The starting design was a 65-residue minibinder with three helices, modelled against a PemK family protein from Halobacteria. All structures and outcomes here are computational predictions, and none has been tested experimentally.

Target sequence (possibly one domain of the protein): MSVERGDVVWSDDPFKDGAAGRPWLVLNDEMHPFGDEQHMAVALSTSGHDAAIPIREADWIDGGTPKRSYVLPWAIHSPQRADVTHRQGRLDAAIVTRTVEQLLAYIEPDE

Starting binder: MTEQEFLEVVKKYFFSDDEDIDNEAQQLAVEEYIAQGASKDGDFSEFLKFYKKYSEEAKEQLENQ

Predicted complex (target, then binder):
């Protein structure tokens, strides 16, 4: 299975003690030094937050989530390729770019 | 998993306000879909059609109780 930037994949949640996974938005491209074994991703959630990025139906290139979901630009995880259960869909490049911009804003120092 | 068991899982998913319950339900539904012969490397839009169908049935069943 090929997993690329913009793909939404189902994998474990490292912050939960449980068997259930969750969807993750893949942010990395082919420049990732270990990109054939792991990814750089952020969580999707059905729980909205003021800082979360709402996903609209038109933002899905294919697939999707059954409930309205939000991208959480702060909820970072590096899922292993072997632990990805399935690819659930793909989000449009604009929402991926917006997600990366917000993540960088959290990390980049103020002026 | 029987059809009735699957419908109970889908009911939890659509009427829960707890994301942990939502994720558990979707995990079980995905596992059942794969167990029926679907490829985990395949196009997942067929799963979403499958899940949407049973979501409509579960919602109608709850409204009739």

Helix 2 made most of the contacts. Its acidic E19, D20 and D22 paired with target R22, K16 and K67, respectively, while its N23, Q26 and Q27 gathered around target W10. From helix 3, F44 rested against target H86, and L48 and Y51 against the target loop containing P66.

The first design carried Q26V. Binder Q26 had lain against target W10 and P66 and hydrogen-bonded to target Q88. The prediction was looser binding, with no reliable placement of the binder. Valine is shorter, has no amide and is less comfortable in a helix, any of which may have contributed.

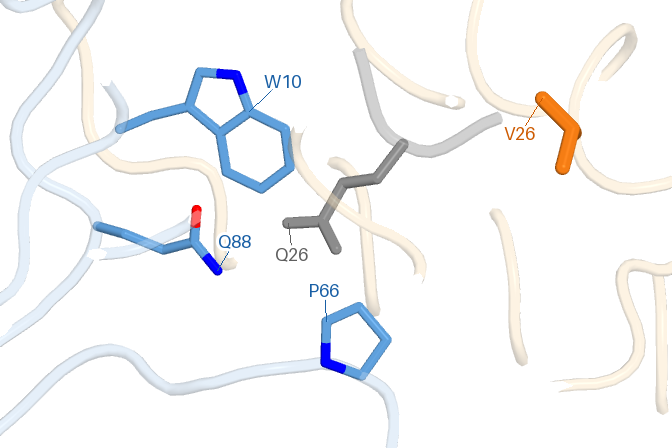
Q26V laid onto the earlier pose, with the old side chain in gray, the new one in orange, and target W10, P66 and Q88 in blue. The close-ups each come from a single predicted structure, whose polar contacts are dashed; the text counts only contacts that most of the models share.

Next came D20N with K40N. Binder D20 had formed a salt bridge with target K16, while K40, in a loop, had grazed target M1, T85, H86 and R87. The computed verdict was a roughly equivalent binder, so the starting design stayed. N20 hydrogen-bonded to target K16, suggesting that a neutral polar group could stand in for the charge.

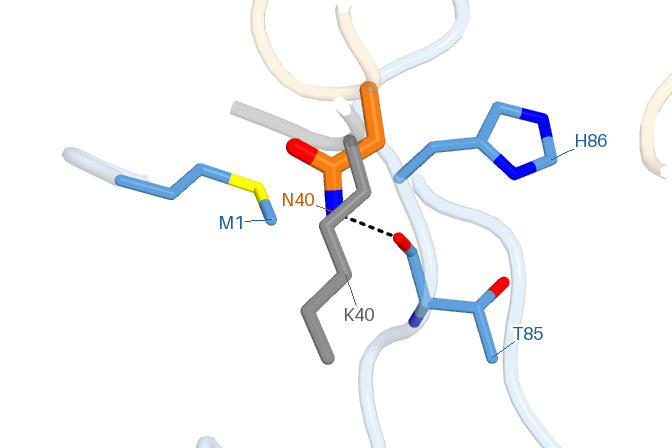
K40N with target M1, T85 and H86.

Y13F, S16G and E19H were tried together. Binder Y13 had no consistent partner, the S16 backbone bonded to target K67, and E19 had a salt bridge to target R22 plus hydrogen bonds to target S45 and the T46 backbone. Predicted binding deteriorated sharply, and the pose became uncertain. Losing the E19 carboxylate was a plausible cause, though glycine may also have loosened the loop.

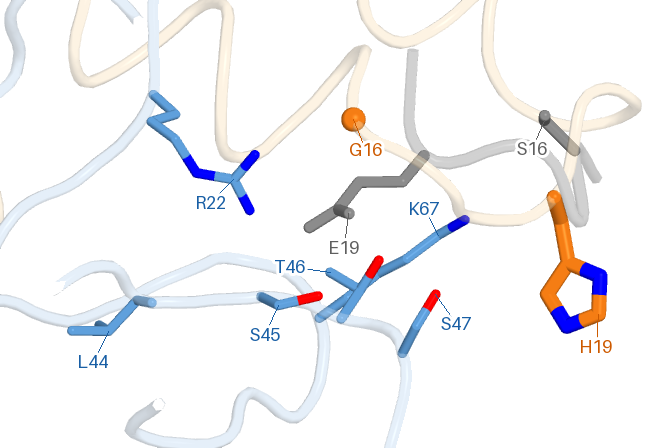
E19H and S16G laid onto the earlier pose, with target R22, S45, T46 and K67.

Another design combined D20W, E24R and F44V. The old residues had, respectively, paired with target K16, brushed target A20 and leaned on target H86. With these in place, modelled binding was weaker and no dependable pose emerged. Removing a salt bridge and an aromatic contact could each have hurt, as could adding positive charge near a basic patch.

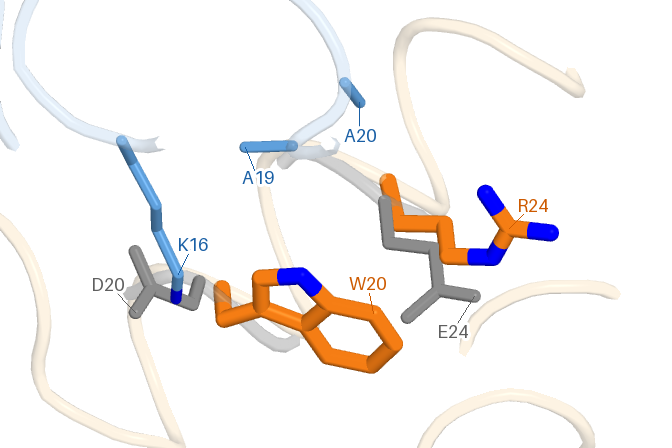
D20W and E24R with target K16, A19 and A20.

F14W, V30T and Y51N changed one position in each helix. Binder F14 had skimmed target P66 and K67, V30 had met target H86, and Y51 had covered target P66. The result was predicted to be a comparable binder and was not kept. W14 reached target P66 and bonded to K67 through its own backbone, while T30 and N51 retained the old partners. That preserved packing may explain the tolerance.

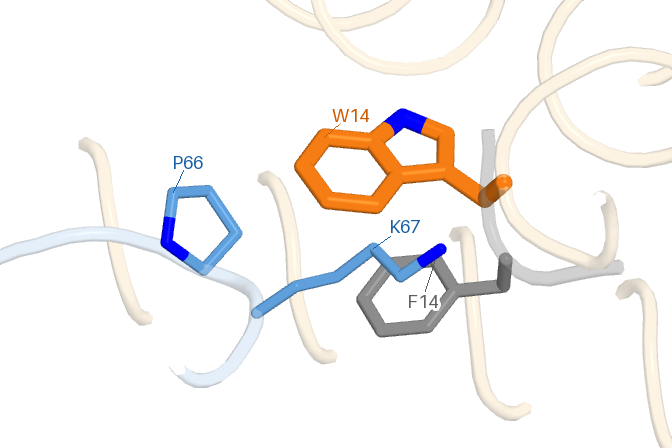
F14W with target P66 and K67.

K40D, D41Y and F44Y followed. Binder K40 had made only glancing contacts, D41 had touched target M1, and F44 had sat against target H86. Relative to the starting design, predicted binding was essentially unchanged, and nothing was carried forward. Y44 extended to target Q88, but binder Q26 lost its hydrogen bond to that residue and positions 40 and 41 disengaged. Gains and losses may have cancelled.

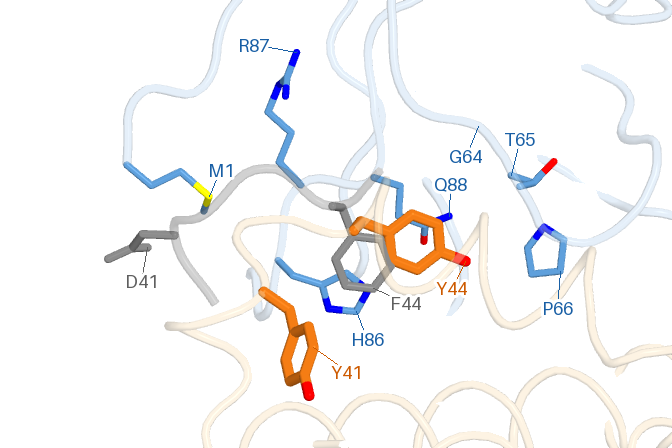
F44Y and D41Y with target M1, G64, H86 and Q88.

F44Y was then paired with F14V, replacing the ring against target H86 and the ring that skimmed target P66 and K67. The prediction was tighter binding, making this the best design so far. Y44 touched target G64, H86 and Q88 and hydrogen-bonded to Q88, while V14 hardly reached the target. Binder D22 also gained a bond to target T46. Tyrosine probably helped by adding a polar tip to existing aromatic packing, but its effect was not separated from that of F14V.

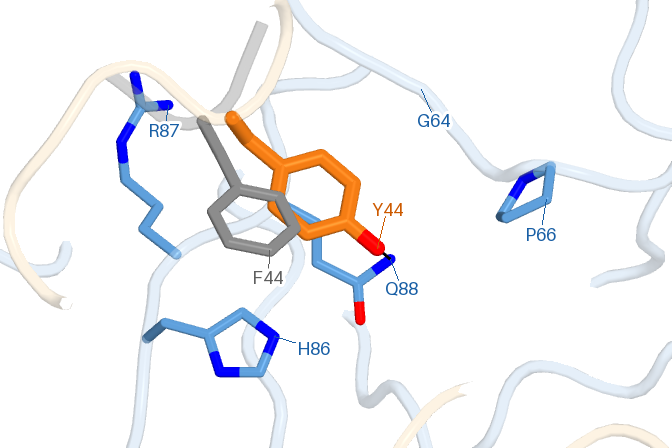
F44Y with target G64, P66, H86, R87 and Q88.

On that background came I21E, D22N and Q61E. Of the old residues, only D22 had engaged the target, through a hydrogen bond to T46, a salt bridge to K67 and packing against both. The computed verdict was an impaired binder. N22 kept only the bond to target T46, although binder S45 gained one to the target G63 backbone. The lost grip on target K67 may have mattered, or the new glutamates may have acted indirectly.

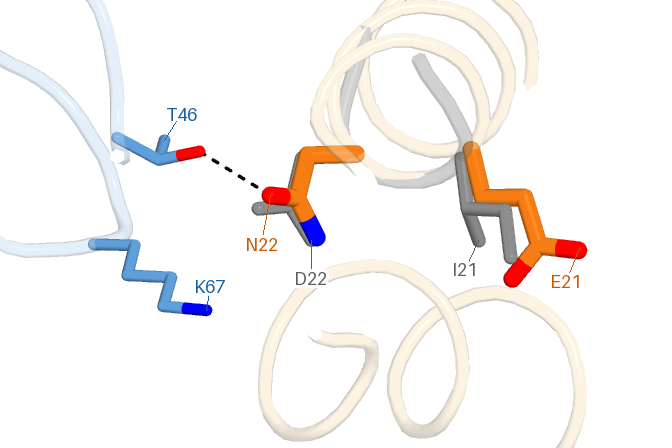
D22N and I21E with target T46 and K67.

D22N also appeared with Y13A and S55K. In the best design so far, binder Y13 lay against target P66 and K67 and hydrogen-bonded with the latter, D22 held target T46 and K67, and S55 had no regular contact. Predicted binding improved greatly, and all three replacements were kept. This time N22 hydrogen-bonded to both target T46 and K67. A13 and K55 touched the target only lightly, but binder V14 settled against target P66, and binder S45 and L48 engaged target G63. Removing the bulky tyrosine may have let the binder seat better around this loop, though no single replacement can take the credit.

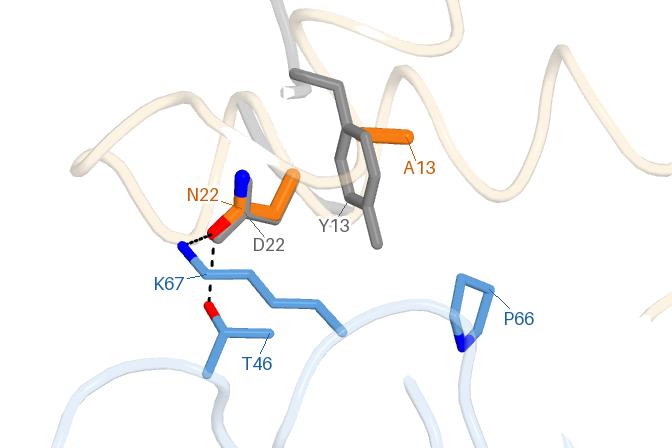
D22N and Y13A with target T46, P66 and K67.

Q26L and V30M altered helix 2, where Q26 met target W10 and P66 and V30 met target H86. Modelled binding held about steady, and the pair was not adopted. Both new side chains kept the same partners, suggesting that packing mattered more than an amide at position 26 in this background.

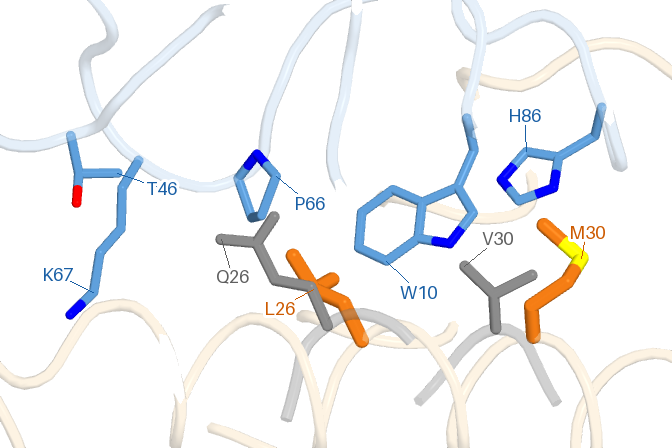
Q26L and V30M with target W10, P66 and H86.

E19R came with F47M. Binder E19 now bridged to target K16 and R22 and hydrogen-bonded to target S45, whereas F47 only brushed target P66. The predicted verdict was a severely impaired binder, with no trustworthy pose. The likeliest explanation was charge reversal, which would put arginine beside positive target side chains.

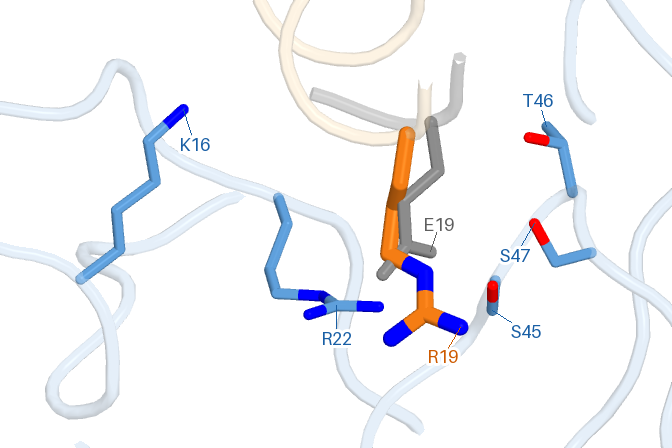
E19R with target K16, R22 and S45.

The next design carried V14I, V30I and S45K. The binder valines had touched target P66 and H86, respectively, and binder S45 had bonded to the target G63 backbone. Against the best design so far, computed binding fell steeply. The pose shifted, with I30 touching target W10 and H86, I14 and K45 out of steady contact, and N22 separated from target T46. The larger side chains may not have fitted the earlier seating, and lysine would be a poor substitute for serine in a short-range hydrogen bond.

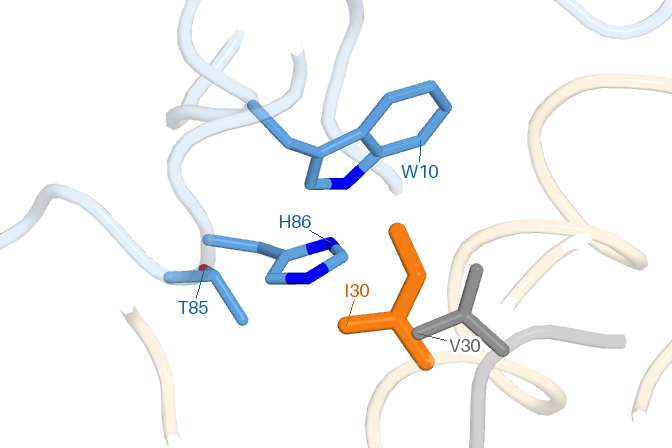
V30I with target W10, T85 and H86.

K40H was tried alone, at a binder loop position that had just grazed target T85 and H86. The prediction was much looser binding. H40 had no lasting contact. Elsewhere, binder N22 lost its packing against target K67 and binder S45 its bond to target G63, while Q26 regained a bond to target Q88. The faint contacts of residue 40 itself do not explain so large an effect.

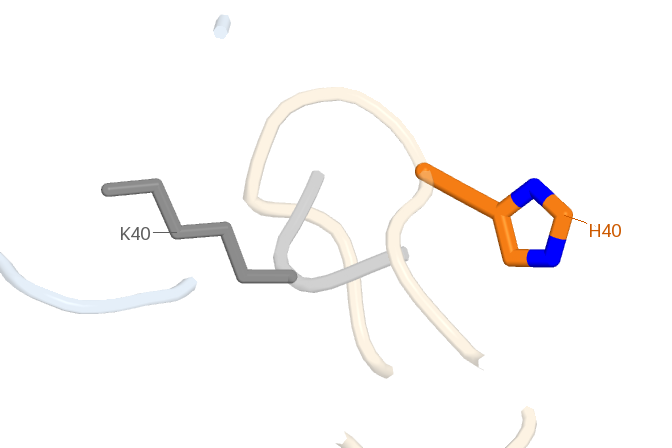
K40H with the old binder laid onto the new pose and no target residue near enough to draw.

E19W and K40T replaced that same lysine along with the glutamate that paired with target K16 and R22. This was computed to be a far poorer binder, and its placement was unresolved. Tryptophan is bulky and cannot form salt bridges, so the result fitted a need for an acid at position 19, although K40T could also have contributed.

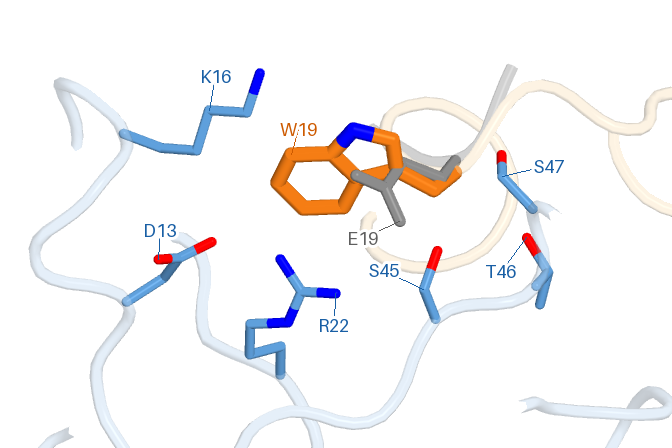
E19W with target D13, K16, R22 and S45.

Q26V was then made in the best design so far, where Q26 touched target W10 and P66 without bonding to target Q88. Predicted binding deteriorated. V26 kept both partners, but binder V14 lost target P66 and N22 lost target T46. Since leucine had been tolerated alongside V30M, valine's short, beta-branched shape seemed a likelier problem than its lack of an amide.

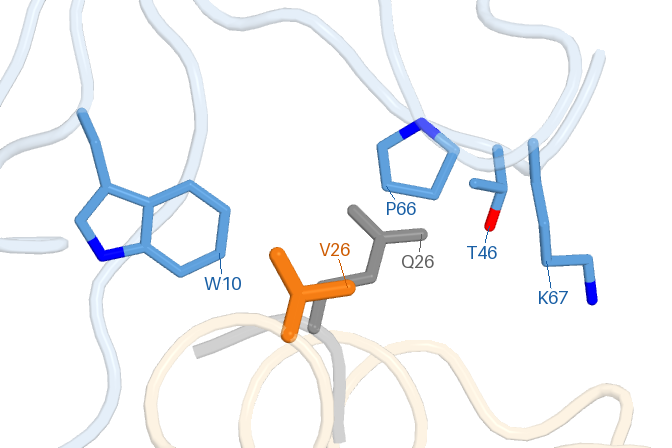
Q26V with target W10, T46, P66 and K67.

A25G removed a methyl group from a helix 2 position with no stable target contact. Modelled binding became tighter, and the replacement was carried forward. G25 made no steady contact either, and the rest of the interface stayed the same. The contacts offer no explanation, and glycine usually destabilizes helices.

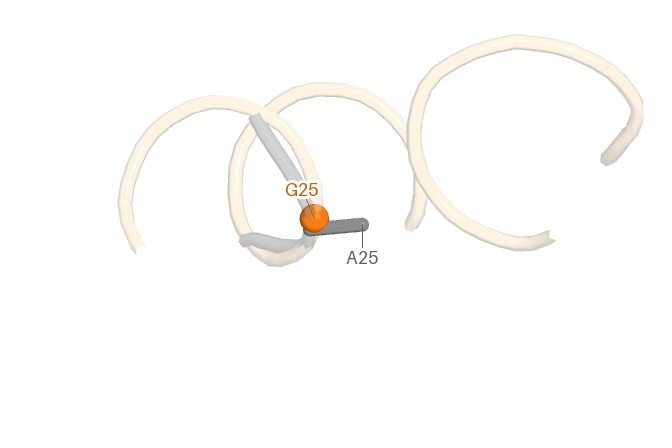
A25G, with no target residue close enough to show.

N22L and L48F came next. Binder N22 had hydrogen-bonded to target T46 and K67, and L48 had nestled against target G63, G64 and P66. The computed verdict was a much weaker binder. L22 stayed against its partners without the hydrogen bonds, while F48 touched target G63 and Q88 and left G64 and P66. Binder Y44 also lost its packing against target Q88. Both the missing polar bonds and crowding by the new ring were plausible causes.

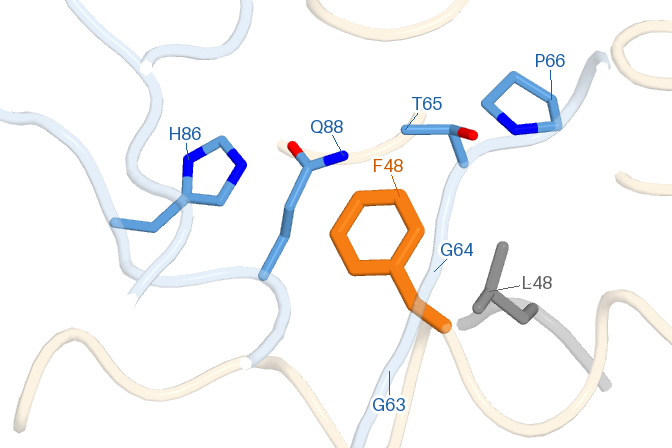
L48F with target G63, G64, P66 and Q88.

E24Q neutralized a helix 2 side chain at the fringe of target A20. Predicted binding stayed about the same, so E24 was retained. Q24 made the same faint contact, and binder Y44 picked up target P66. The charge at this peripheral position apparently mattered little.

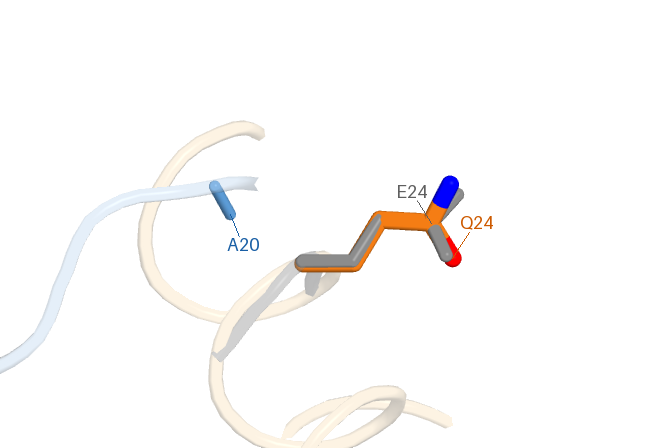
E24Q with target A20.

G42F was combined with Y51I. Binder G42, in the loop before helix 3, had no steady partner, and Y51 had rested on target P66. The prediction was tighter binding, and both were kept. F42 lay against target H86, I51 maintained the contact with target P66, and Y44 gained that proline and a hydrogen bond to target Q88, although L48 lost target G63. Extra aromatic packing around the histidine was a reasonable explanation, but neither replacement was tested alone.

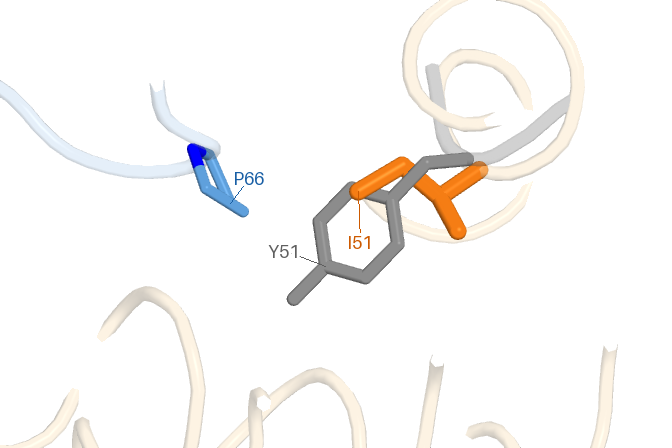
Y51I with target P66.

That design was the best overall, with a confidently modelled interface and far better predicted binding than the start. It carried Y13A, F14V, D22N, A25G, G42F, F44Y, Y51I and S55K.

Final binder: MTEQEFLEVVKKAVFSDDEDINNEGQQLAVEEYIAQGASKDFDYSEFLKFIKKYKEEAKEQLENQ

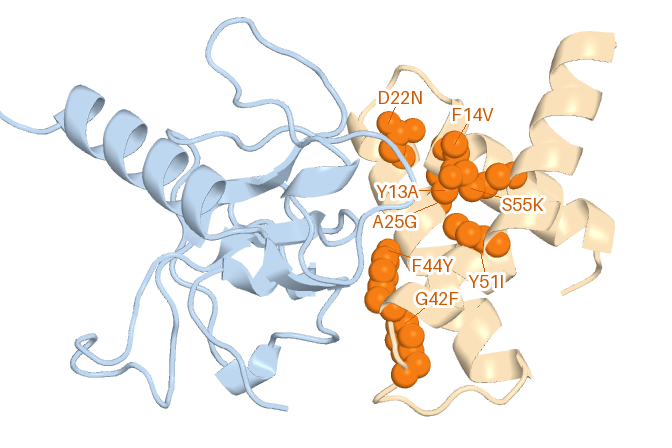
The whole final complex, with the target in pale blue, the binder in pale orange and side chains that differ from the start as orange spheres.

For this target, the predictions favored a polar face on helix 2. Binder position 19 called for glutamate facing target K16, R22 and S45, and position 20 accepted aspartate or asparagine beside target K16. Position 22 suited a short hydrogen-bonding side chain that could reach both target T46 and K67. Around target W10, glutamine or leucine served at binder position 26, flanked by N23 and Q27, which were never varied.

The predictions also favored close packing from helix 3 and the preceding loop: aromatic F42 and Y44 around target H86, with the tyrosine bonding to target Q88, a small serine at binder position 45 for the target G63 backbone, and aliphatic L48 and I51 joining V14 around target P66. They argued directly against valine at binder position 26 and histidine at 40. With less certainty, because the replacements came in groups, they argued against giving up the acid at 19, putting leucine at 22, or adding bulk at 45 and 48.